Shaping a nanobody against a Staufen homolog 2 domain

A phenylalanine projecting from a helix lay at the centre of the site on the target, a DRBM domain of human double-stranded RNA-binding protein Staufen homolog 2. The binder was a nanobody (VHH). Nothing was measured in an assay; all structures and effects on binding were computed.

Target sequence: SEISLVFEIALKRNMPVSFEVIKESGPPHMKSFVTRVSVGEFSAEGEGNSKKLSKKRAATTVLQELKK

Starting nanobody: QLQLQESGPGLVKPSETLSLTCTVSGGSDDHWLIFYGWIRQPPGKGLEWIGHIDDSGTTSYNPSLENRVTISVDTSKNQFSLKLSSVTAADTAVYYCARMDVIETSGKLTALKYRGQGTLVTVSS

This is the structural model for those sequences.
């Protein structure tokens, strides 16, 4: 998974890593979540209609920066 | 508290297979993801990553060693292992087992890292 790959890269490069849901908004039937991922000096955010989807999208974005 | 202990022969003959086991004790079962790994430090040199395997069985190995390395996990015995084939004197090193646990607390995922005390393996006739 994208989330697993972020942790694997952080392990290989000895970098700190975290995912944190930083925003929850919207009515109960239309919830929106924003997750921030931090890997060393890199960070990214992702938005989704579940906490898991927002983490996945944050991971996808930061992976583009880590693979460069 | 989670603890890691390496075990295996301290002396291996050239061309043979180096085989080490890491025994995991303690800790909790609340992990989101686990990585099991091996690193080594040859005399007078820095640490070298050998490889790791995650709890789905996906492996990643150091390209310089990947043709000779196998890492495996036996969760029923709380153990994981390293096999390094066709060893030479260049493989003499202190070998460490390592583990990274991904934990989730209140919607935040973080990593906890653990390393064993290390075991010297000498490759010699």
């Amino acid at each position: 998974s994208e989330i697993s790959l972020v942790f694997e890269i952080a392990l290989k490069r000895n970098m700190p890593v975290s995912f944190e849901v930083i925003k929850e908004s919207g009515p109960p039937h239309m919830k929106s979540f924003v997750t921030r991922v931090s890997v060393g000096e890199f960070s990214a955010e992702g938005e989704g209609n579940s906490k898991k989807l927002s983490k996945k999208r944050a991971a996808t974005t930061v992976l583009q920066e880590l693979k460069k | 508290q989670l603890q890691l202990q390496e075990s295996g022969p301290g002396l291996v003959k050239p061309s043979e297979t180096l085989s080490l086991t890491c025994t995991v004790s303690g800790g909790s079962d609340d992990h989101w993801l686990i990585f099991y790994g091996w690193i080594r430090q040859p005399p007078g040199k820095g640490l070298e990553w050998i490889g790791h395997i995650d709890d789905s069985g996906t492996t990643s190995y150091n390209p310089s060693l990947e043709n000779r390395v196998t890492i495996s996990v036996d969760t029923s015995k709380n153990q994981f292992s390293l096999k390094l084939s066709s060893v030479t004197a260049a493989d003499t090193a202190v070998y460490y087992c390592a583990r990274m646990d991904v934990i989730e607390t209140s919607g935040k995922l973080t990593a906890l890292k653990y390393r064993g005390q290390g075991t010297l393996v000498t490759v010699s006739s």

Numbering runs sequentially along each chain, without an antibody scheme, and every swap is in the binder. The phenylalanine, target F7, was surrounded by binder F35 from the CDR1 loop and M100, V102, L109 and A111 from CDR3. CDR2 met target E8 and K12, while CDR3 also paired with a target strand at F19.

Predicted binding with F35I+T110V worsened. Binder I35 still touched target F7, E8 and L11, and position 110 in CDR3 stayed peripheral, but binder H52 and S60 lost their hold on target K12. Neither swap could be blamed alone.

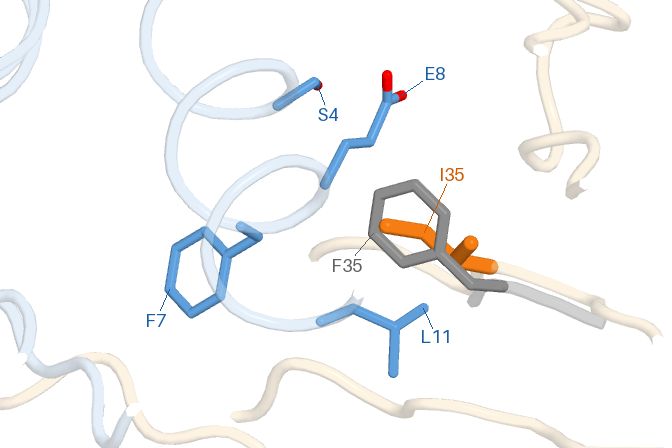
F35I beside target F7, E8 and L11, with the old side chain gray, the new one orange and target residues blue. In every panel, a dashed line is a polar contact in that particular model; the text follows the consensus of the predictions, so the two can differ.

The W32Y+H52L+V102M+L109I variant lost affinity in the model. All the new side chains kept their predecessors' neighbours, but leucine could not reproduce the hydrogen bond from binder H52 to target E8. That loss, or the altered shapes around target F7, may have been responsible.

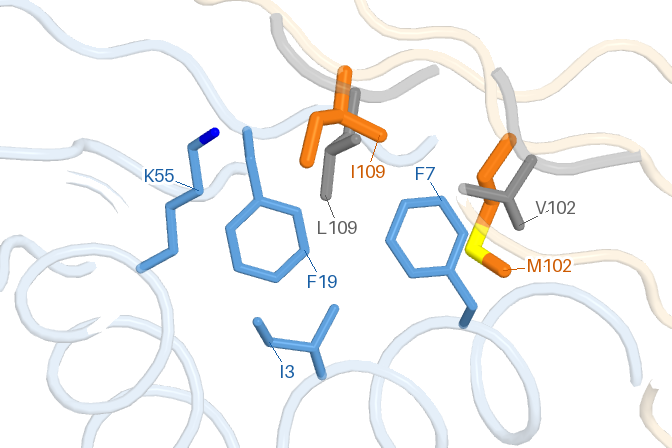
L109I and V102M with target I3, F7, F19 and K55.

Where T110H+A111I was made, computed affinity fell steeply. The binder could no longer be placed reliably, so no new contacts could be read. Binder A111 had rested against target F7, and isoleucine may have been too bulky there, although the histidine could also have contributed.

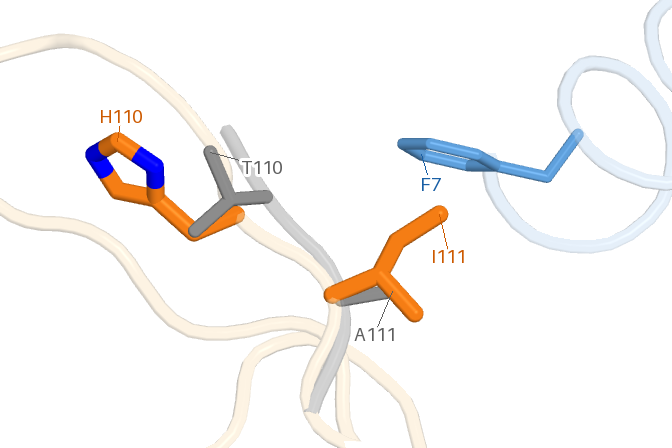
A111I and T110H near target F7, with the old binder laid onto the new pose.

With S28P+F35L+Y36N+K108S, affinity was expected to stay roughly put. Binder positions 28 and 36 made no lasting contact. The smaller L35 kept target E8 but gave up F7 and L11, while binder S108 only grazed the target strand around E20. The starting design remained the running best.

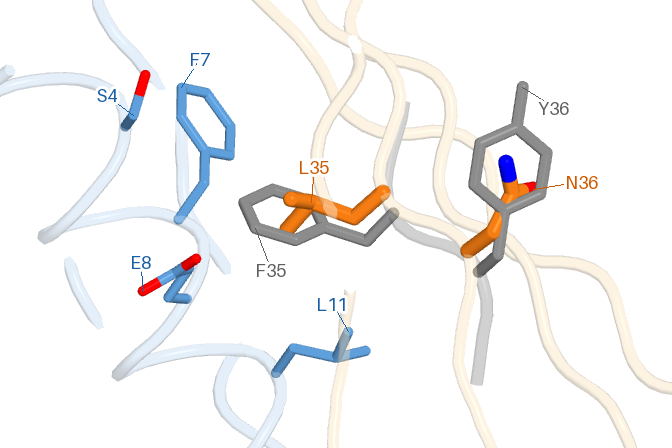
F35L and Y36N with target S4, F7, E8 and L11.

The binder with K108S alone was predicted to bind far more avidly than the running best, and replaced it. The CDR3 lysine had lain against target E20; serine instead hydrogen-bonded to the backbone of target V21. The backbones of binder S106 and G107 also gained hydrogen bonds to target K51 and K55, respectively. A short, uncharged side chain probably let the loop settle nearer these lysines, a benefit apparently cancelled by the other swaps in the preceding variant.

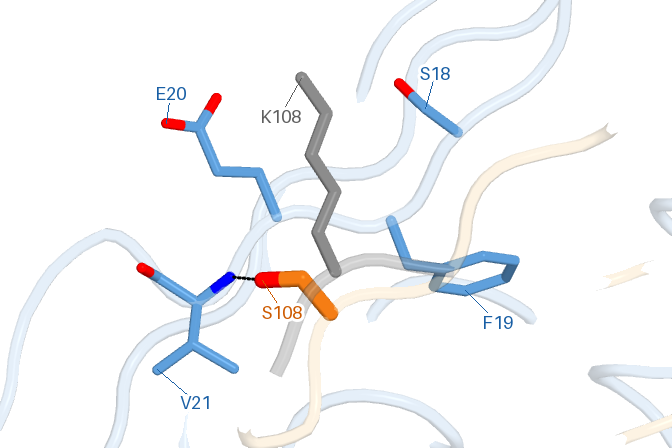
K108S beside target S18, F19, E20 and V21.

What happened to modelled binding with G107N+K113Y was that it stayed about level, and the pair was set aside. Binder N107 traded glycine's bond to target K55 for backbone pairing with target V21 and a hydrogen bond to K51, while binder S108 lost its own bond to V21. Binder Y113 kept lysine's bond to the target M15 backbone and added contact with target L11.

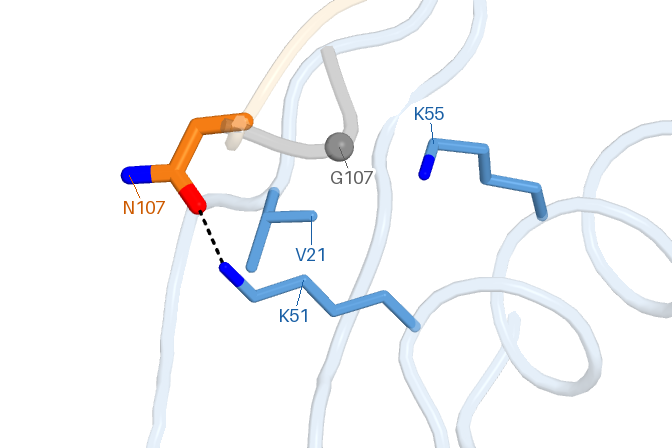
G107N with target V21, K51 and K55.

Predicted binding with G107N alone worsened. Asparagine made the same bonds, again at the expense of binder S108's, so the new contacts were an exchange and no simple gain. Comparison with the previous variant suggested that K113Y had offset the cost.

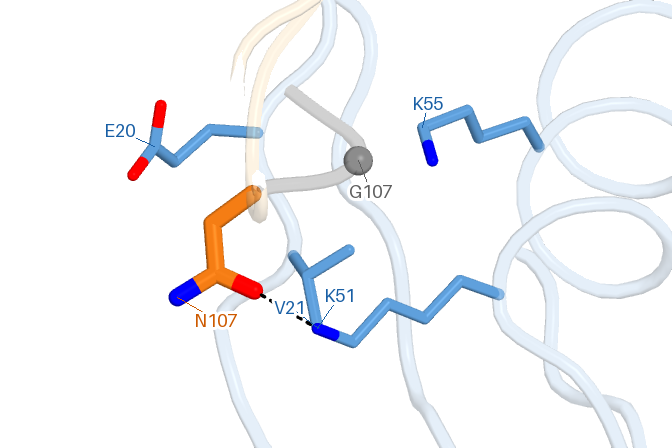
G107N among target E20, V21, K51 and K55.

The M100W variant roughly kept its computed affinity and was not retained. Methionine had touched target F7 and L11, and tryptophan extended to A10 and V17 as well. This hydrophobic patch seemed to have room for a large ring without rewarding it.

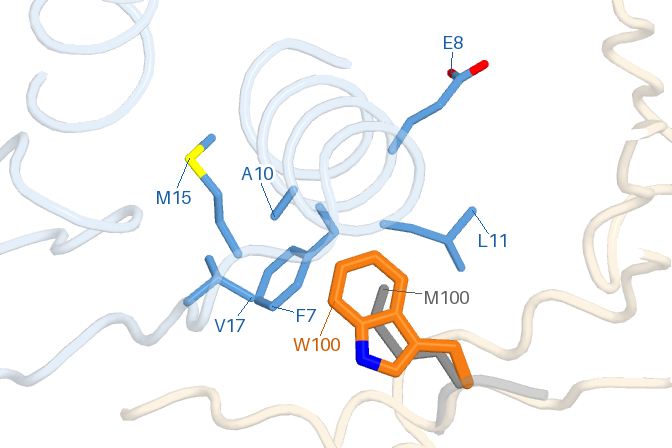
M100W facing target F7, A10, L11 and V17.

Where L33F+M100F was made, predicted affinity dropped sharply. In CDR1, F33 added target F7 to its contact with S4, while binder F100 kept methionine's partners. Binder S106 lost its bond to target K51. Since tryptophan had been tolerated at 100, size there was an unlikely cause by itself; the new rings may have crowded target F7 together.

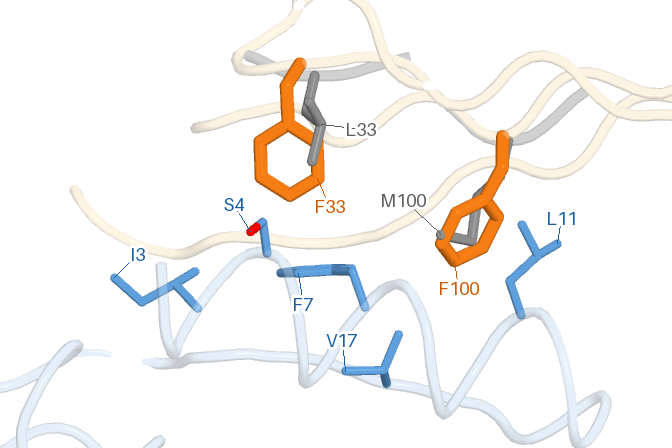
M100F and L33F around target S4, F7 and L11.

With D54S+T58R+G107N+K113Y, affinity was expected to increase slightly, and this variant became the running best. Binder N107 again engaged target V21 and K51, and binder Y113 met target L11 and M15. That pair had been neutral, so the margin probably came from adding the CDR2 swaps. Binder S54 had no stable contact and R58 only brushed target S1, but a more positive loop may have suited the acidic target E8.

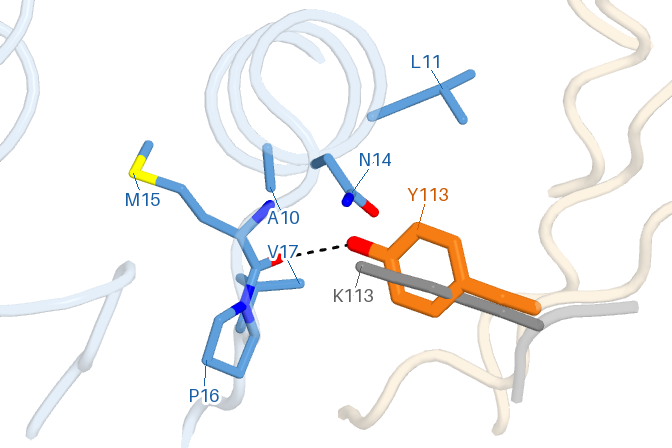
K113Y beside target A10, L11, N14 and M15.

The binder with S56I was predicted to bind about as avidly as the running best, which stood. Neither residue at this CDR2 position held the target. Binder H52 and S60 lost their hydrogen bonds to target E8 without evident cost, suggesting that these bonds were dispensable here.

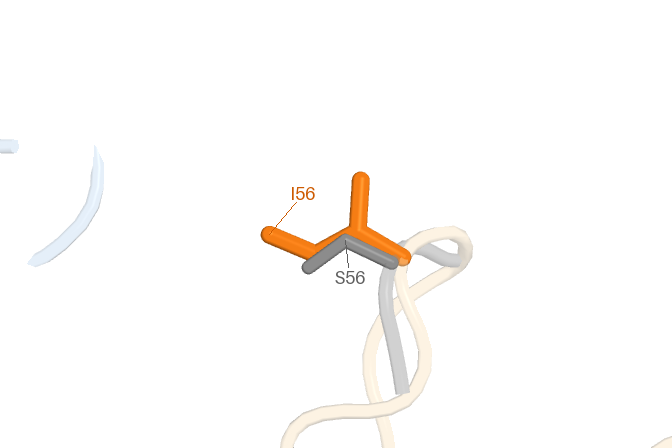
S56I, with no target residue close enough to be drawn.

Modelled binding with D55S+S60D+S106P+N107D hardly moved, and the swaps were dropped. Binder D60 formed a salt bridge with target K12 but brought negative charge near target E8, formerly serine's hydrogen-bond partner. Binder D107 formed a salt bridge with target K51, P106 lost the backbone bond to that lysine, and position 55 stayed out of contact. Gains and losses may have cancelled.

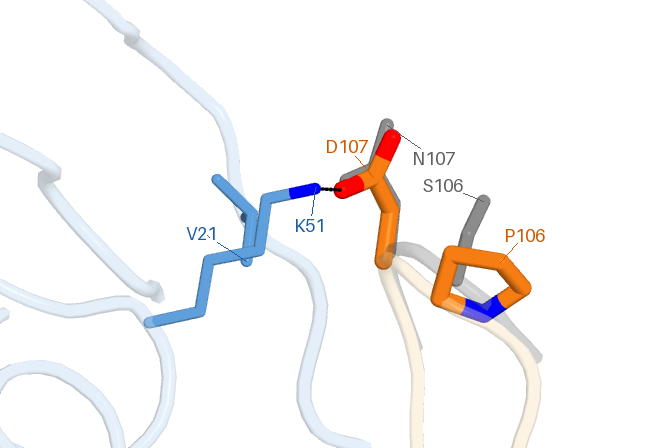
N107D and S106P near target V21 and K51.

Predicted binding with S108I+Y113F held, leaving the running best unchanged. Binder I108 leaned on target E20, where serine had made only glancing contact since N107 arrived. Lacking tyrosine's hydroxyl, binder F113 lost the bond to target M15 but lay against A10 and L11. Added packing plausibly compensated.

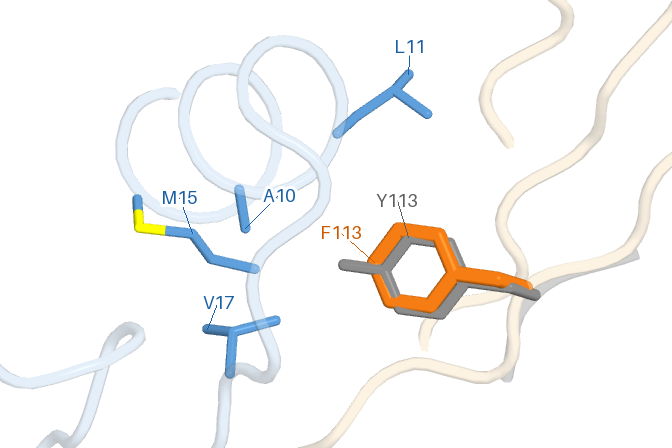
Y113F with target A10, L11, M15 and V17.

The F35I+L112I variant gained affinity in the model and became the running best. Binder I35 kept the ring's partners, target F7, E8 and L11, position 112 in CDR3 had no lasting contact before or after, and binder S60 lost its bond to target E8. These contacts did not explain the gain. F35I had earlier fared worse alongside T110V, so the companion swap or the changed background probably mattered.

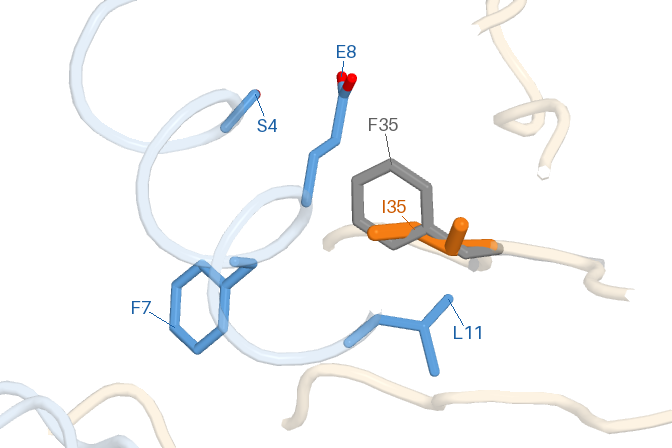
F35I against target S4, F7, E8 and L11.

Where D29T+Y113M was made, computed affinity was about preserved, and neither swap was kept. Binder position 29 stayed off the interface. Binder M113 touched target A10 in place of tyrosine's L11 and M15, suggesting that this position accepted several hydrophobic side chains.

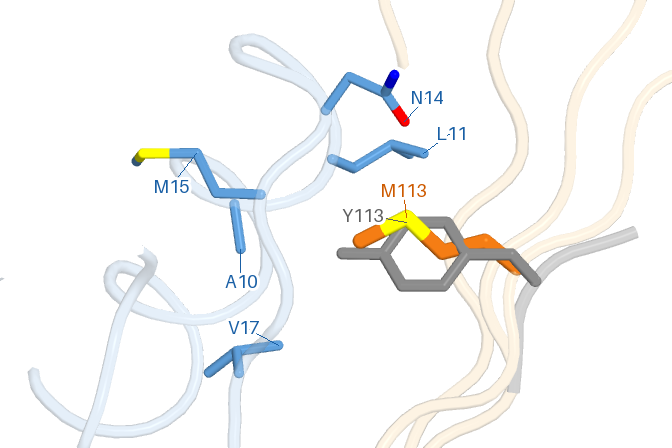
Y113M near target A10, L11, N14 and M15.

With L109V, affinity was expected to decrease. Valine retained contact with target F7, F19 and K55 and the backbone pairing with F19, but binder S106 and Y113 lost their bonds to target K51 and M15. A shorter side chain, branched next to the backbone, may have seated CDR3 less well. The similarly branched isoleucine had also appeared here in a losing variant.

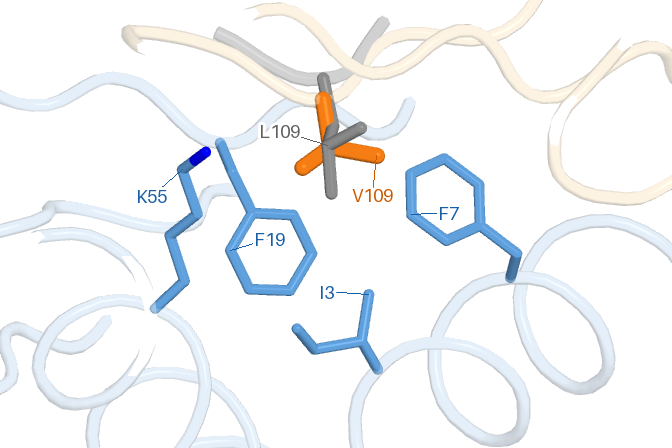
L109V with target I3, F7, F19 and K55.

The best design overall carried F35I+D54S+T58R+G107N+K108S+L112I+K113Y and was predicted to bind far better than the start. In its confidently modelled interface, binder R58 formed a salt bridge with target E8.

Final sequence: QLQLQESGPGLVKPSETLSLTCTVSGGSDDHWLIIYGWIRQPPGKGLEWIGHISDSGRTSYNPSLENRVTISVDTSKNQFSLKLSSVTAADTAVYYCARMDVIETSNSLTAIYYRGQGTLVTVSS

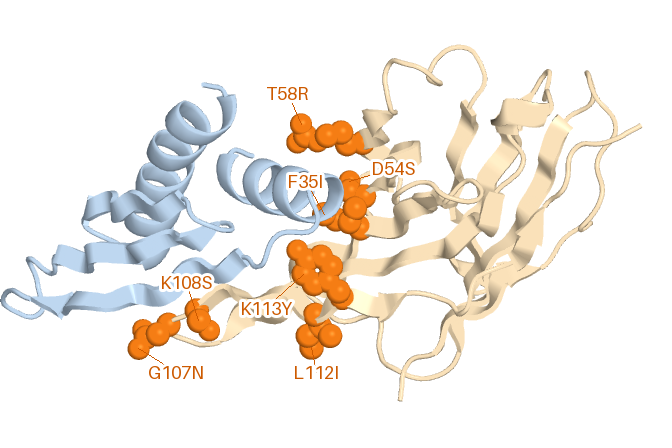
The whole final complex, with the target pale blue, the binder pale orange and side chains that differ from the start as orange spheres.

The predictions favored a binder that enclosed target F7 and L11 with hydrophobic side chains, notably at positions 33, 35, 100, 102, 109 and 111, with leucine at 109. They favored a CDR3 that hydrogen-bonded to the target strand at F19 and V21 and to K51, and the clearest single gain came from replacing lysine with serine at binder 108. Position 113 accepted tyrosine, phenylalanine or methionine, while isoleucine at 35 and a more positive CDR2 near target E8 had support only in combinations. The predictions argued against lysine at 108, valine at 109, asparagine at 107 unaccompanied, paired phenylalanines at 33 and 100, and added bulk at 110 and 111 together.